Biochemist: The target is a GSKIP domain-containing protein from Pichia, with this sequence: MSEVFCLKEYQFIVDNYTKLKYLEPLITKIELVKSDHSSSHLKVTWIEQVSERVFVDHEGWYVNPSEKYPTFEALAMKRSGGYHVKWGEALTERLNELDQLESD

The starting binder is: SKRTSSEIVRDIVRVALGEGPYEEDAAEIEEGIDELAEIPVAKNLARKLRNSLNFYKKEAKKLPKAFHPRILVQFARDVLDILQEVIDEMRAAQ

Predicted complex (target, then binder):
Amino acid sequence: MSEVFCLKEYQFIVDNYTKLKYLEPLITKIELVKSDHSSSHLKVTWIEQVSERVFVDHEGWYVNPSEKYPTFEALAMKRSGGYHVKWGEALTERLNELDQLESD
Amino acid sequence: SKRTSSEIVRDIVRVALGEGPYEEDAAEIEEGIDELAEIPVAKNLARKLRNSLNFYKKEAKKLPKAFHPRILVQFARDVLDILQEVIDEMRAAQ
Repeated sequence: MSEVFCLKEYQFIVDNYTKLKYLEPLITKIELVKSDHSSSHLKVTWIEQVSERVFVDHEGWYVNPSEKYPTFEALAMKRSGGYHVKWGEALTERLNELDQLESD
Repeated sequence: SKRTSSEIVRDIVRVALGEGPYEEDAAEIEEGIDELAEIPVAKNLARKLRNSLNFYKKEAKKLPKAFHPRILVQFARDVLDILQEVIDEMRAAQ
């Protein structure tokens, strides 16, 4: 897979997670790391405060190349239990508030 | 029987996260947005969700088909922000 394609994929994830205006962080930090000597990657700091190098290729997203996932989000749910929990809590809280406001 | 805005949105998110065939899931989400738009108080929410889905559909055309399912997952994540934005707008109108 070309370096240009991979960089576009990484940048898309960075942009998607940094444009959120009202969502509490599901991920503490995502940085694109461009390297002259090795494959570029994302440096992802999970809410557990653990940082990992995340890669993408034509088979998917991974930290460990023997265990690839079809989406960045599927990888995130596997690598960060807090990601899954916070996502669900955030959805429920917002839907409960919507119900309340629509009932008024 | 008719569904509430919350039931429709929860179902839209479920479909977006389901990792099924992109074209079928996107069409199902569009149907949910259309249903949401029939609820007068939810028209603004439906509009924002449709705009977001349309943005992600355009982004999907720039990617190989193997990556299309992630577009709907990204959309689902944006739904949380859109919900909060709509909630804030409704509070300000009160």

Structural biologist: Every structure and outcome here is a model's prediction, not an experimental finding.

Biochemist: Binder Met90 rests against target Leu101. Does Met90Arg help, hurt, or make no difference?

Structural biologist: It is predicted to be neutral, so the starting design remains our baseline. Arg90 keeps that contact and adds a salt bridge to target Glu102, but contacts lost elsewhere may offset the gain.

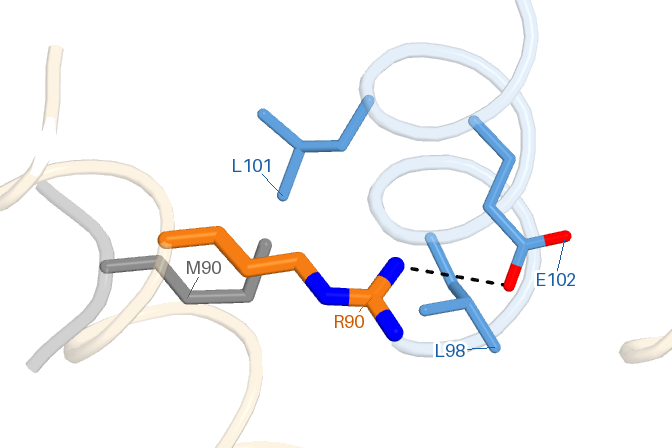
Met90Arg is shown with the old side chain gray, the new one orange, and target Leu98, Leu101 and Glu102 blue. Throughout, dashed lines are the polar contacts of just the one model drawn; only those that persist from model to model count as bonds in the text.

Biochemist: Glu28, in the binder's second helix, has no steady target contact. I'm curious whether Glu28Val holds the target more firmly.

Structural biologist: No, about as firmly in the prediction, and the baseline stays. Valine also makes no lasting contact, which probably explains the indifference.

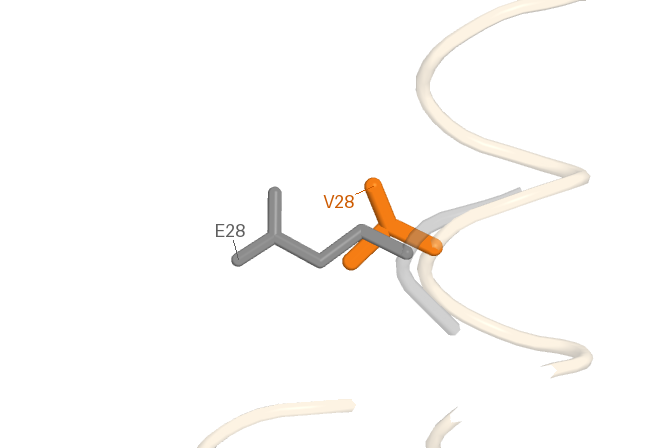
Glu28Val is shown with no target residue near enough to draw.

Biochemist: Binder Arg10, in the first helix, touches target Leu95, while binder Leu83, in the fourth, meets target Arg94 and Leu95. Any binding benefit from Arg10Ile with Leu83Phe?

Structural biologist: None, the pair is a large predicted liability. The binder can no longer be placed reliably on the target, so there are no contacts to show which replacement is responsible.

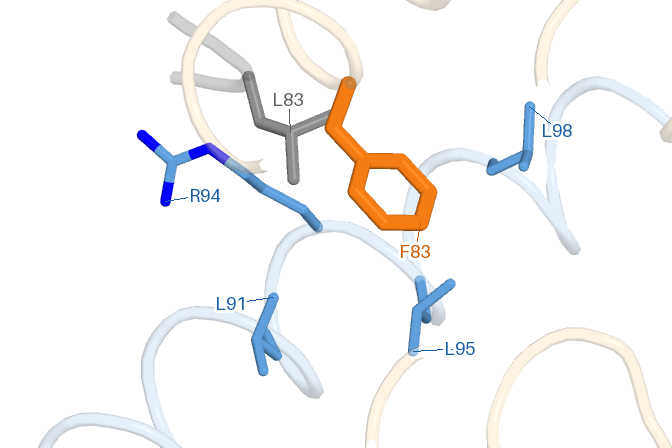
Leu83Phe is shown with target Leu91, Arg94, Leu95 and Leu98.

Biochemist: Binder Leu80 nestles among target Leu23, Trp87, Ala90, Leu91 and Arg94, and the binder's loop residue Pro64 touches target Phe5. Can a variant with Pro64Leu, Leu80Trp and Leu83Ile out-bind the baseline?

Structural biologist: No, it is predicted to fall short. Leu64 loses its contact, Ile83 loses target Leu95, and Trp80 gains target Tyr22 but gives up Trp87 and a backbone hydrogen bond to Arg94. Tryptophan may be too bulky here, though its effect isn't isolated.

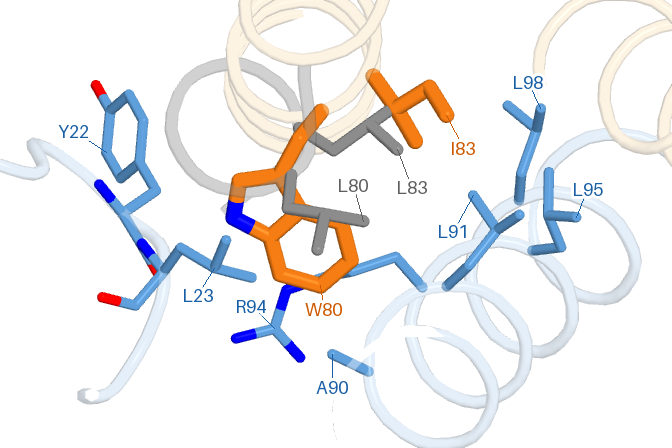
Leu80Trp and Leu83Ile are shown with target Tyr22, Leu23, Ala90, Leu91, Arg94, Leu95 and Leu98.

Biochemist: Glu59, in the binder's third helix, lacks a steady target partner. How would you rate Glu59Leu?

Structural biologist: Neutral, as modelled, so it isn't kept. Leucine finds no partner either, so its added hydrophobic surface probably goes unused.

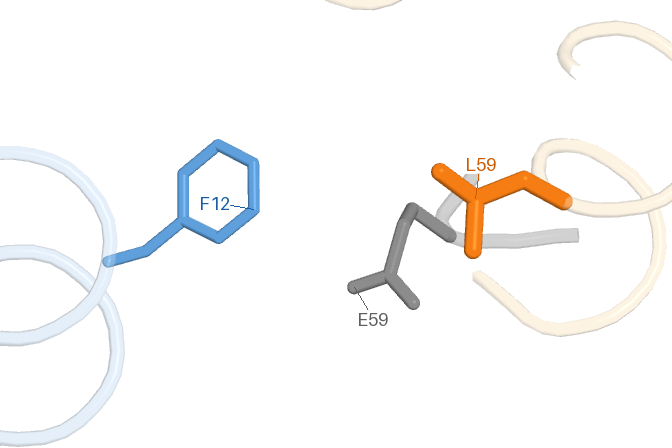
Glu59Leu is shown with target Phe12.

Biochemist: In the binder's fourth helix, His68 has no stable target contact and Val73 touches target Glu73. Do His68Gln and Val73Ala leave the target more firmly bound?

Structural biologist: Yes, more firmly by prediction, and this becomes the baseline. Gln68 stays unengaged and Ala73 still touches target Glu73. Binder Arg10 gains a hydrogen bond to target Thr92, and binder Glu19 and Met90 reach target Pro70 and Glu102, respectively. The smaller alanine may let the helix settle better, but either replacement could be responsible.

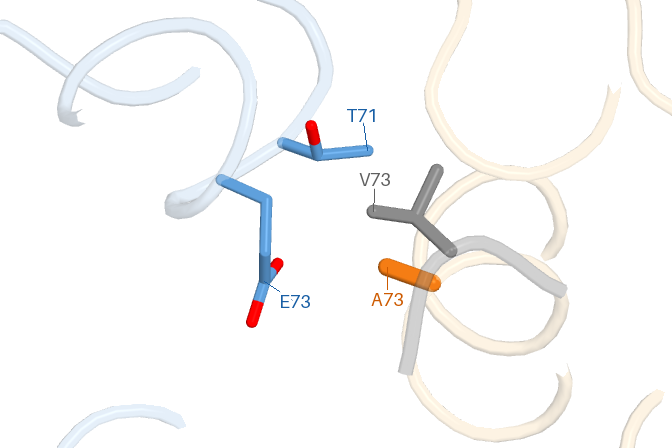
Val73Ala is shown with target Thr71 and Glu73.

Biochemist: Binder Arg70, early in the fourth helix, forms a salt bridge with target Glu9. Any benefit from Arg70Trp?

Structural biologist: None, it's a predicted liability. Tryptophan lies against target Glu9, Phe12 and Thr71, but a neutral ring apparently cannot make up for the lost charge pairing.

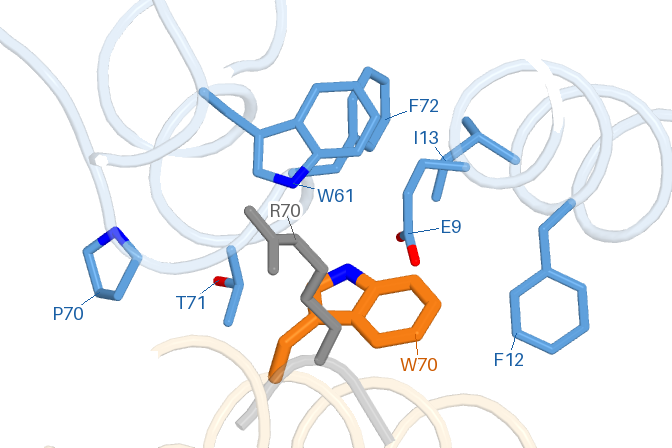
Arg70Trp is shown with target Glu9, Phe12, Ile13, Trp61, Pro70, Thr71 and Phe72.

Biochemist: Binder Gln74, a turn beyond that arginine, leans on target Phe12. Can Arg70Ile with Gln74Lys out-bind the baseline?

Structural biologist: No, its computed binding falls short. Ile70 touches target Trp61 and Lys74 keeps target Phe12. The missing salt bridge is a likely cause, and the new lysine doesn't restore it.

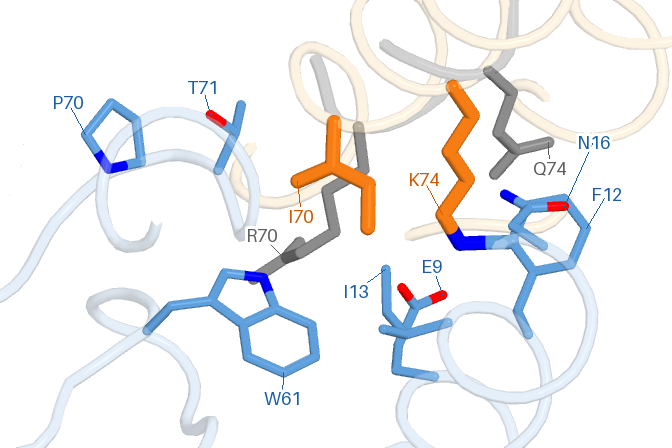
Arg70Ile and Gln74Lys are shown with target Glu9, Phe12, Ile13, Asn16, Trp61, Pro70 and Thr71.

Biochemist: Rate Arg70Lys, which keeps a positive charge opposite target Glu9: helps, hurts, or neutral?

Structural biologist: It hurts predicted binding. Lysine retains the salt bridge and touches target Phe12, while binder Pro64 loses target Phe5. Charge alone seems insufficient, and arginine's longer reach and broad, hydrogen-bonding tip may matter.

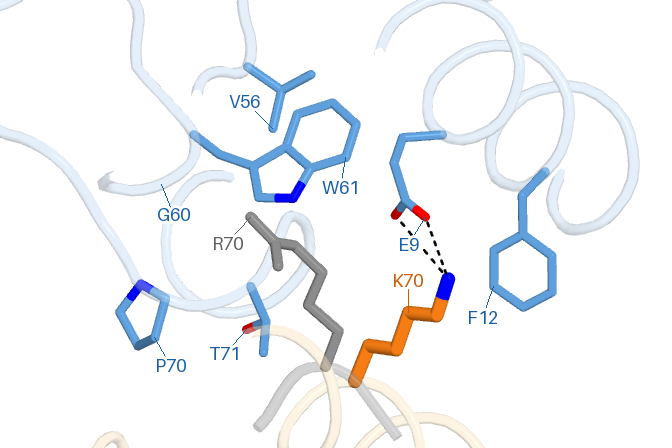
Arg70Lys is shown with target Glu9, Phe12, Val56, Gly60, Trp61, Pro70 and Thr71.

Biochemist: In the binder's first helix, Val13 meets target Trp87 and Leu91, and Leu17 meets target Glu73 and Trp87. I'd like your view on whether Val13Ile with Leu17Ala binds more firmly.

Structural biologist: No, less firmly, as modelled. Ile13 keeps its partners, but Ala17 loses contact, and binder Ala76 and Arg77 also part from target Trp87. Poorer coverage of that tryptophan plausibly explains the decline.

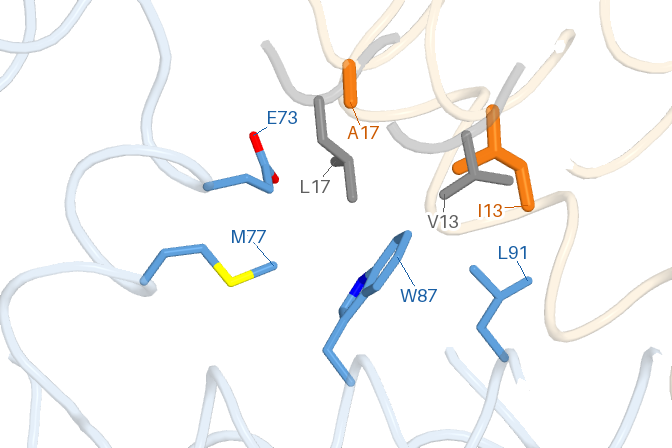
Val13Ile and Leu17Ala are shown with target Glu73, Met77, Trp87 and Leu91.

Biochemist: Binder Ala76 and Leu80 both touch target Trp87, and binder Arg70 pairs with target Glu9. Any benefit from combining Arg70Val, Ala76Val and Leu80Trp?

Structural biologist: None, predicted binding is far worse. Val70 only grazes the target, Val76 keeps target Trp87, and Trp80 loses target Leu23 and the backbone hydrogen bond to Arg94. Crowding may compound the loss of the Glu9 salt bridge.

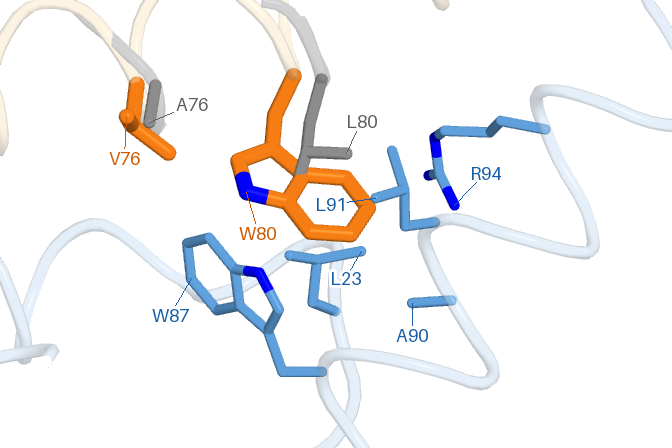
Leu80Trp and Ala76Val are shown with target Leu23, Trp87, Ala90, Leu91 and Arg94.

Biochemist: Binder Val13 contacts target Trp87 and Leu91, while binder Ala73 and Gln74 contact target Glu73 and Phe12, respectively. Can Val13Ile, Ala73Tyr and Gln74Tyr together out-bind the baseline?

Structural biologist: No, they are expected to fall short. Ile13 keeps its contacts, Tyr73 spreads over target Thr71, Glu73 and Ala74, and Tyr74 trades target Phe12 for Asn16. The large rings may keep the helix from seating well.

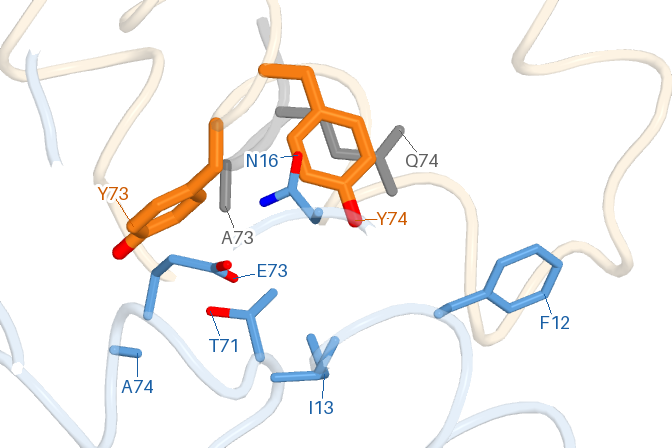
Gln74Tyr and Ala73Tyr are shown with target Phe12, Ile13, Asn16, Thr71, Glu73 and Ala74.

Biochemist: Binder Asp81 just brushes target Tyr22, and binder Arg70 has its salt bridge. How do you rate Arg70Ala with Asp81Ser?

Structural biologist: The pair hurts in the prediction. The binder shifts and loses some loop contacts, with Ala70 touching target Pro70 and Ser81 still skimming target Tyr22. This suggests that the arginine helps position the binder.

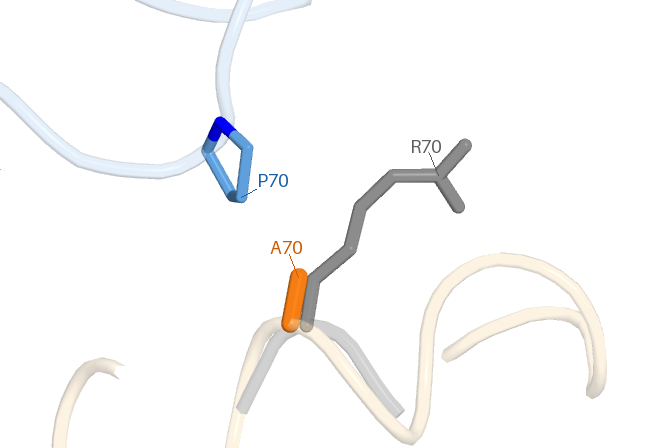
Arg70Ala is shown with target Pro70, with the old binder laid onto the new pose.

Biochemist: Binder Leu80 sits by target Trp87 and Leu91. Farther along, Met90 touches target Leu101 and Glu102, and binder Arg91 touches target Leu101 and forms a salt bridge with Glu97. Do Leu80Asn, Met90Val and Arg91Val give a firmer hold?

Structural biologist: No, a far weaker one is predicted. Asn80 hydrogen-bonds to the backbone of target Leu91 but loses Trp87, Val90 keeps only target Leu101, and Val91 disengages. A polar group in a hydrophobic site and the lost salt bridge could both contribute.

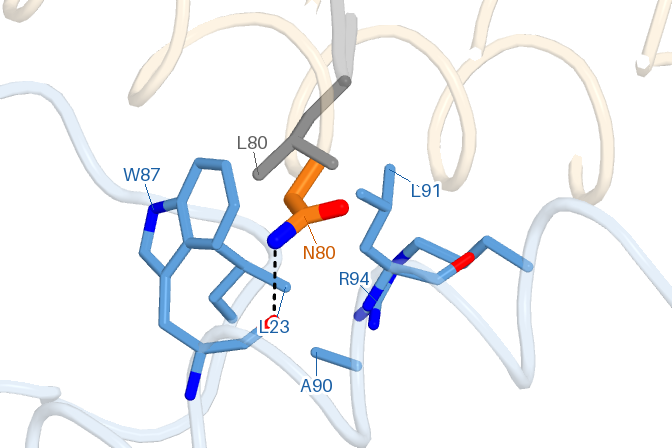
Leu80Asn is shown with target Leu23, Trp87, Ala90, Leu91 and Arg94.

Biochemist: Binder Val13 meets target Trp87 and Leu91, binder Glu19 meets target Pro70 and Ala74, and binder Ile87 meets target Arg94, Glu97 and Leu101. Any benefit from Val13Phe, Glu19Val and Ile87Tyr?

Structural biologist: None, the set is a computed liability. Phe13 keeps its partners, Val19 retains only target Pro70, and Tyr87 exchanges target Arg94 for Leu98. Binder Ser6 also loses a hydrogen bond to the target's backbone, so the rings may disturb the neighboring fit.

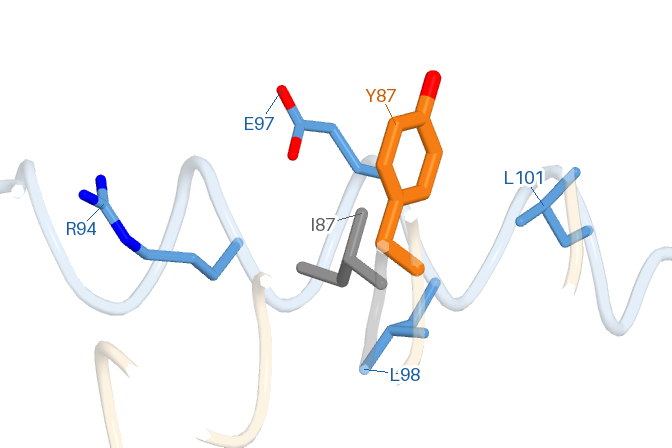
Ile87Tyr is shown with target Arg94, Glu97, Leu98 and Leu101.

Biochemist: Binder Asp25 has no steady contact, and Pro69 grazes target Thr71. Binder Arg77 hydrogen-bonds to the backbone of target Asn16 and lies against Tyr17, Leu20 and Trp87. Can Asp25Ala, Pro69Asn and Arg77Phe out-bind the baseline?

Structural biologist: Yes, they are predicted to, and all three join the baseline. Phe77 nestles among target Tyr17, Leu20, Leu26, Glu73 and Trp87, Asn69 touches target Pro70, and Ala25 stays unengaged. That largely hydrophobic pocket probably prefers a ring to a charge, though no variant tests Arg77Phe alone.

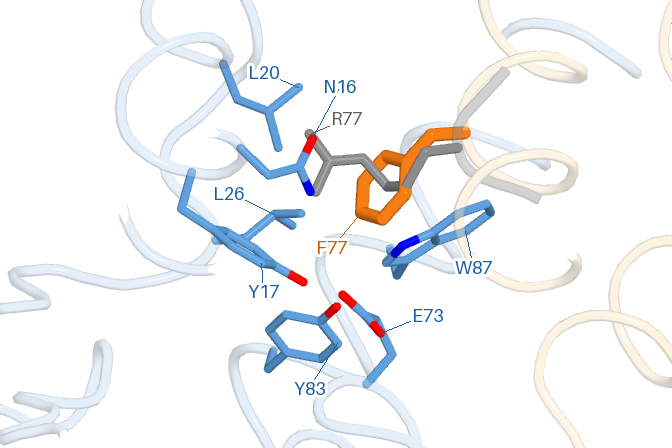
Arg77Phe is shown with target Asn16, Tyr17, Leu20, Leu26, Glu73, Tyr83 and Trp87.

Biochemist: Binder Phe77 now occupies that pocket, Phe67 touches target Met1 and Glu9, and binder Arg70 engages target Glu9 and Phe12. Rate Phe67Leu, Arg70Phe and Phe77Tyr together.

Structural biologist: They hurt predicted binding badly. Leu67 loses contact, Phe70 touches target Pro70, and Tyr77 meets target Glu73, Met77 and Trp87, away from the pocket's leucines. Several anchors probably weaken at once.

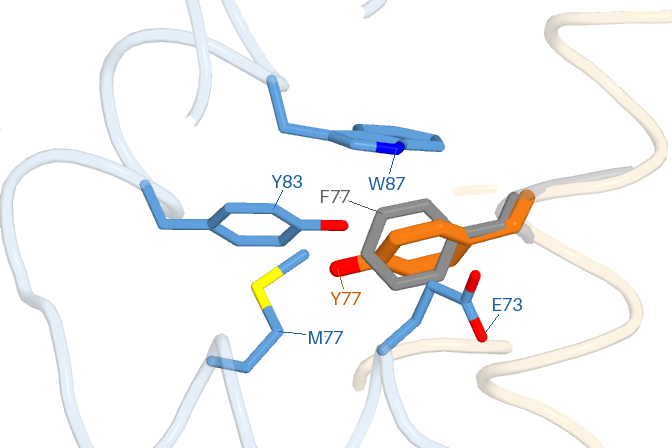
Phe77Tyr is shown with target Glu73, Met77, Tyr83 and Trp87, with the old binder laid onto the new pose.

Biochemist: With binder Phe77 in its pocket and Ile87 against target Arg94, Glu97 and Leu101, I wonder whether Phe77Tyr plus Ile87Lys binds more firmly.

Structural biologist: No, less firmly in the model. Tyr77 hydrogen-bonds to target Tyr17, Glu73 and Tyr83 but loses Leu20 and Leu26. Lys87 forms a salt bridge with target Glu97 while binder Arg91 loses its own. The new polar contacts apparently don't repay the lost packing.

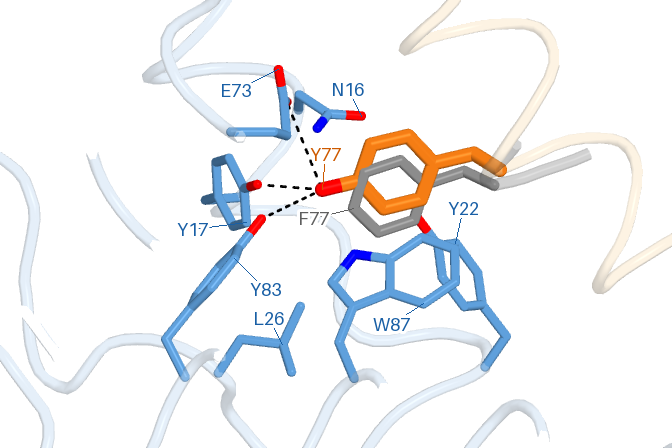
Phe77Tyr is shown with target Asn16, Tyr17, Tyr22, Leu26, Glu73, Tyr83 and Trp87.

Biochemist: Binder Ile71, in the fourth helix, has no steady target contact in this baseline. Any benefit from Ile71Ala?

Structural biologist: Yes, a predicted benefit, and it is kept. Ala71 makes no lasting contact either, but binder Glu19 gains a salt bridge to target Lys78, and binder Phe67 reaches target Val56 and His58. The effect looks indirect, perhaps giving the loops room to settle.

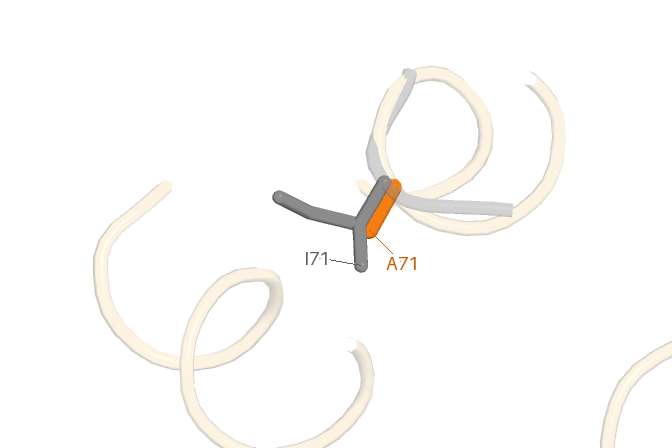
Ile71Ala is shown with no target residue near enough to draw.

Biochemist: Which design comes out best overall?

Structural biologist: The one carrying Asp25Ala, His68Gln, Pro69Asn, Ile71Ala, Val73Ala and Arg77Phe. It is predicted to bind far better than the start, with a confidently modelled interface. Its sequence is: SKRTSSEIVRDIVRVALGEGPYEEAAAEIEEGIDELAEIPVAKNLARKLRNSLNFYKKEAKKLPKAFQNRALAQFAFDVLDILQEVIDEMRAAQ

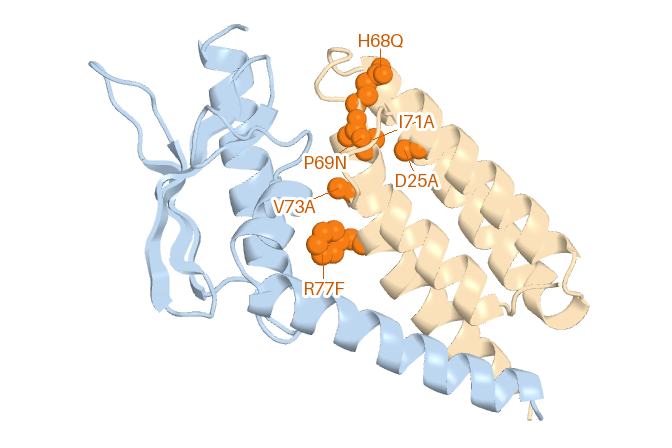
The final complex is shown with the target pale blue, the binder pale orange, and side chains that differ from the start as orange spheres.

Biochemist: So what does this target want from a binder?

Structural biologist: The predictions favor a hydrophobic center around target Trp87, Leu91 and Leu95, supplied by the binder's first and fourth helices. That means phenylalanine at binder position 77, leucines at 17, 80 and 83, and valine at 13, with Ile87 extending the patch to target Leu101.

Around that center they favor charge pairs: binder Arg70 with target Glu9, binder Arg91 with target Glu97, and binder Glu19 with target Lys78. Binder Phe67 adds aromatic contact from a loop, and small alanines suit positions 71 and 73.

They disfavor replacing binder Arg70, even with lysine. Variants with tryptophan or asparagine at 80, tyrosine at 77, alanine at 17, or large rings at 13, 73, 74, 83 or 87 also fare worse, though those replacements all come in combinations, so each is a tentative one to avoid.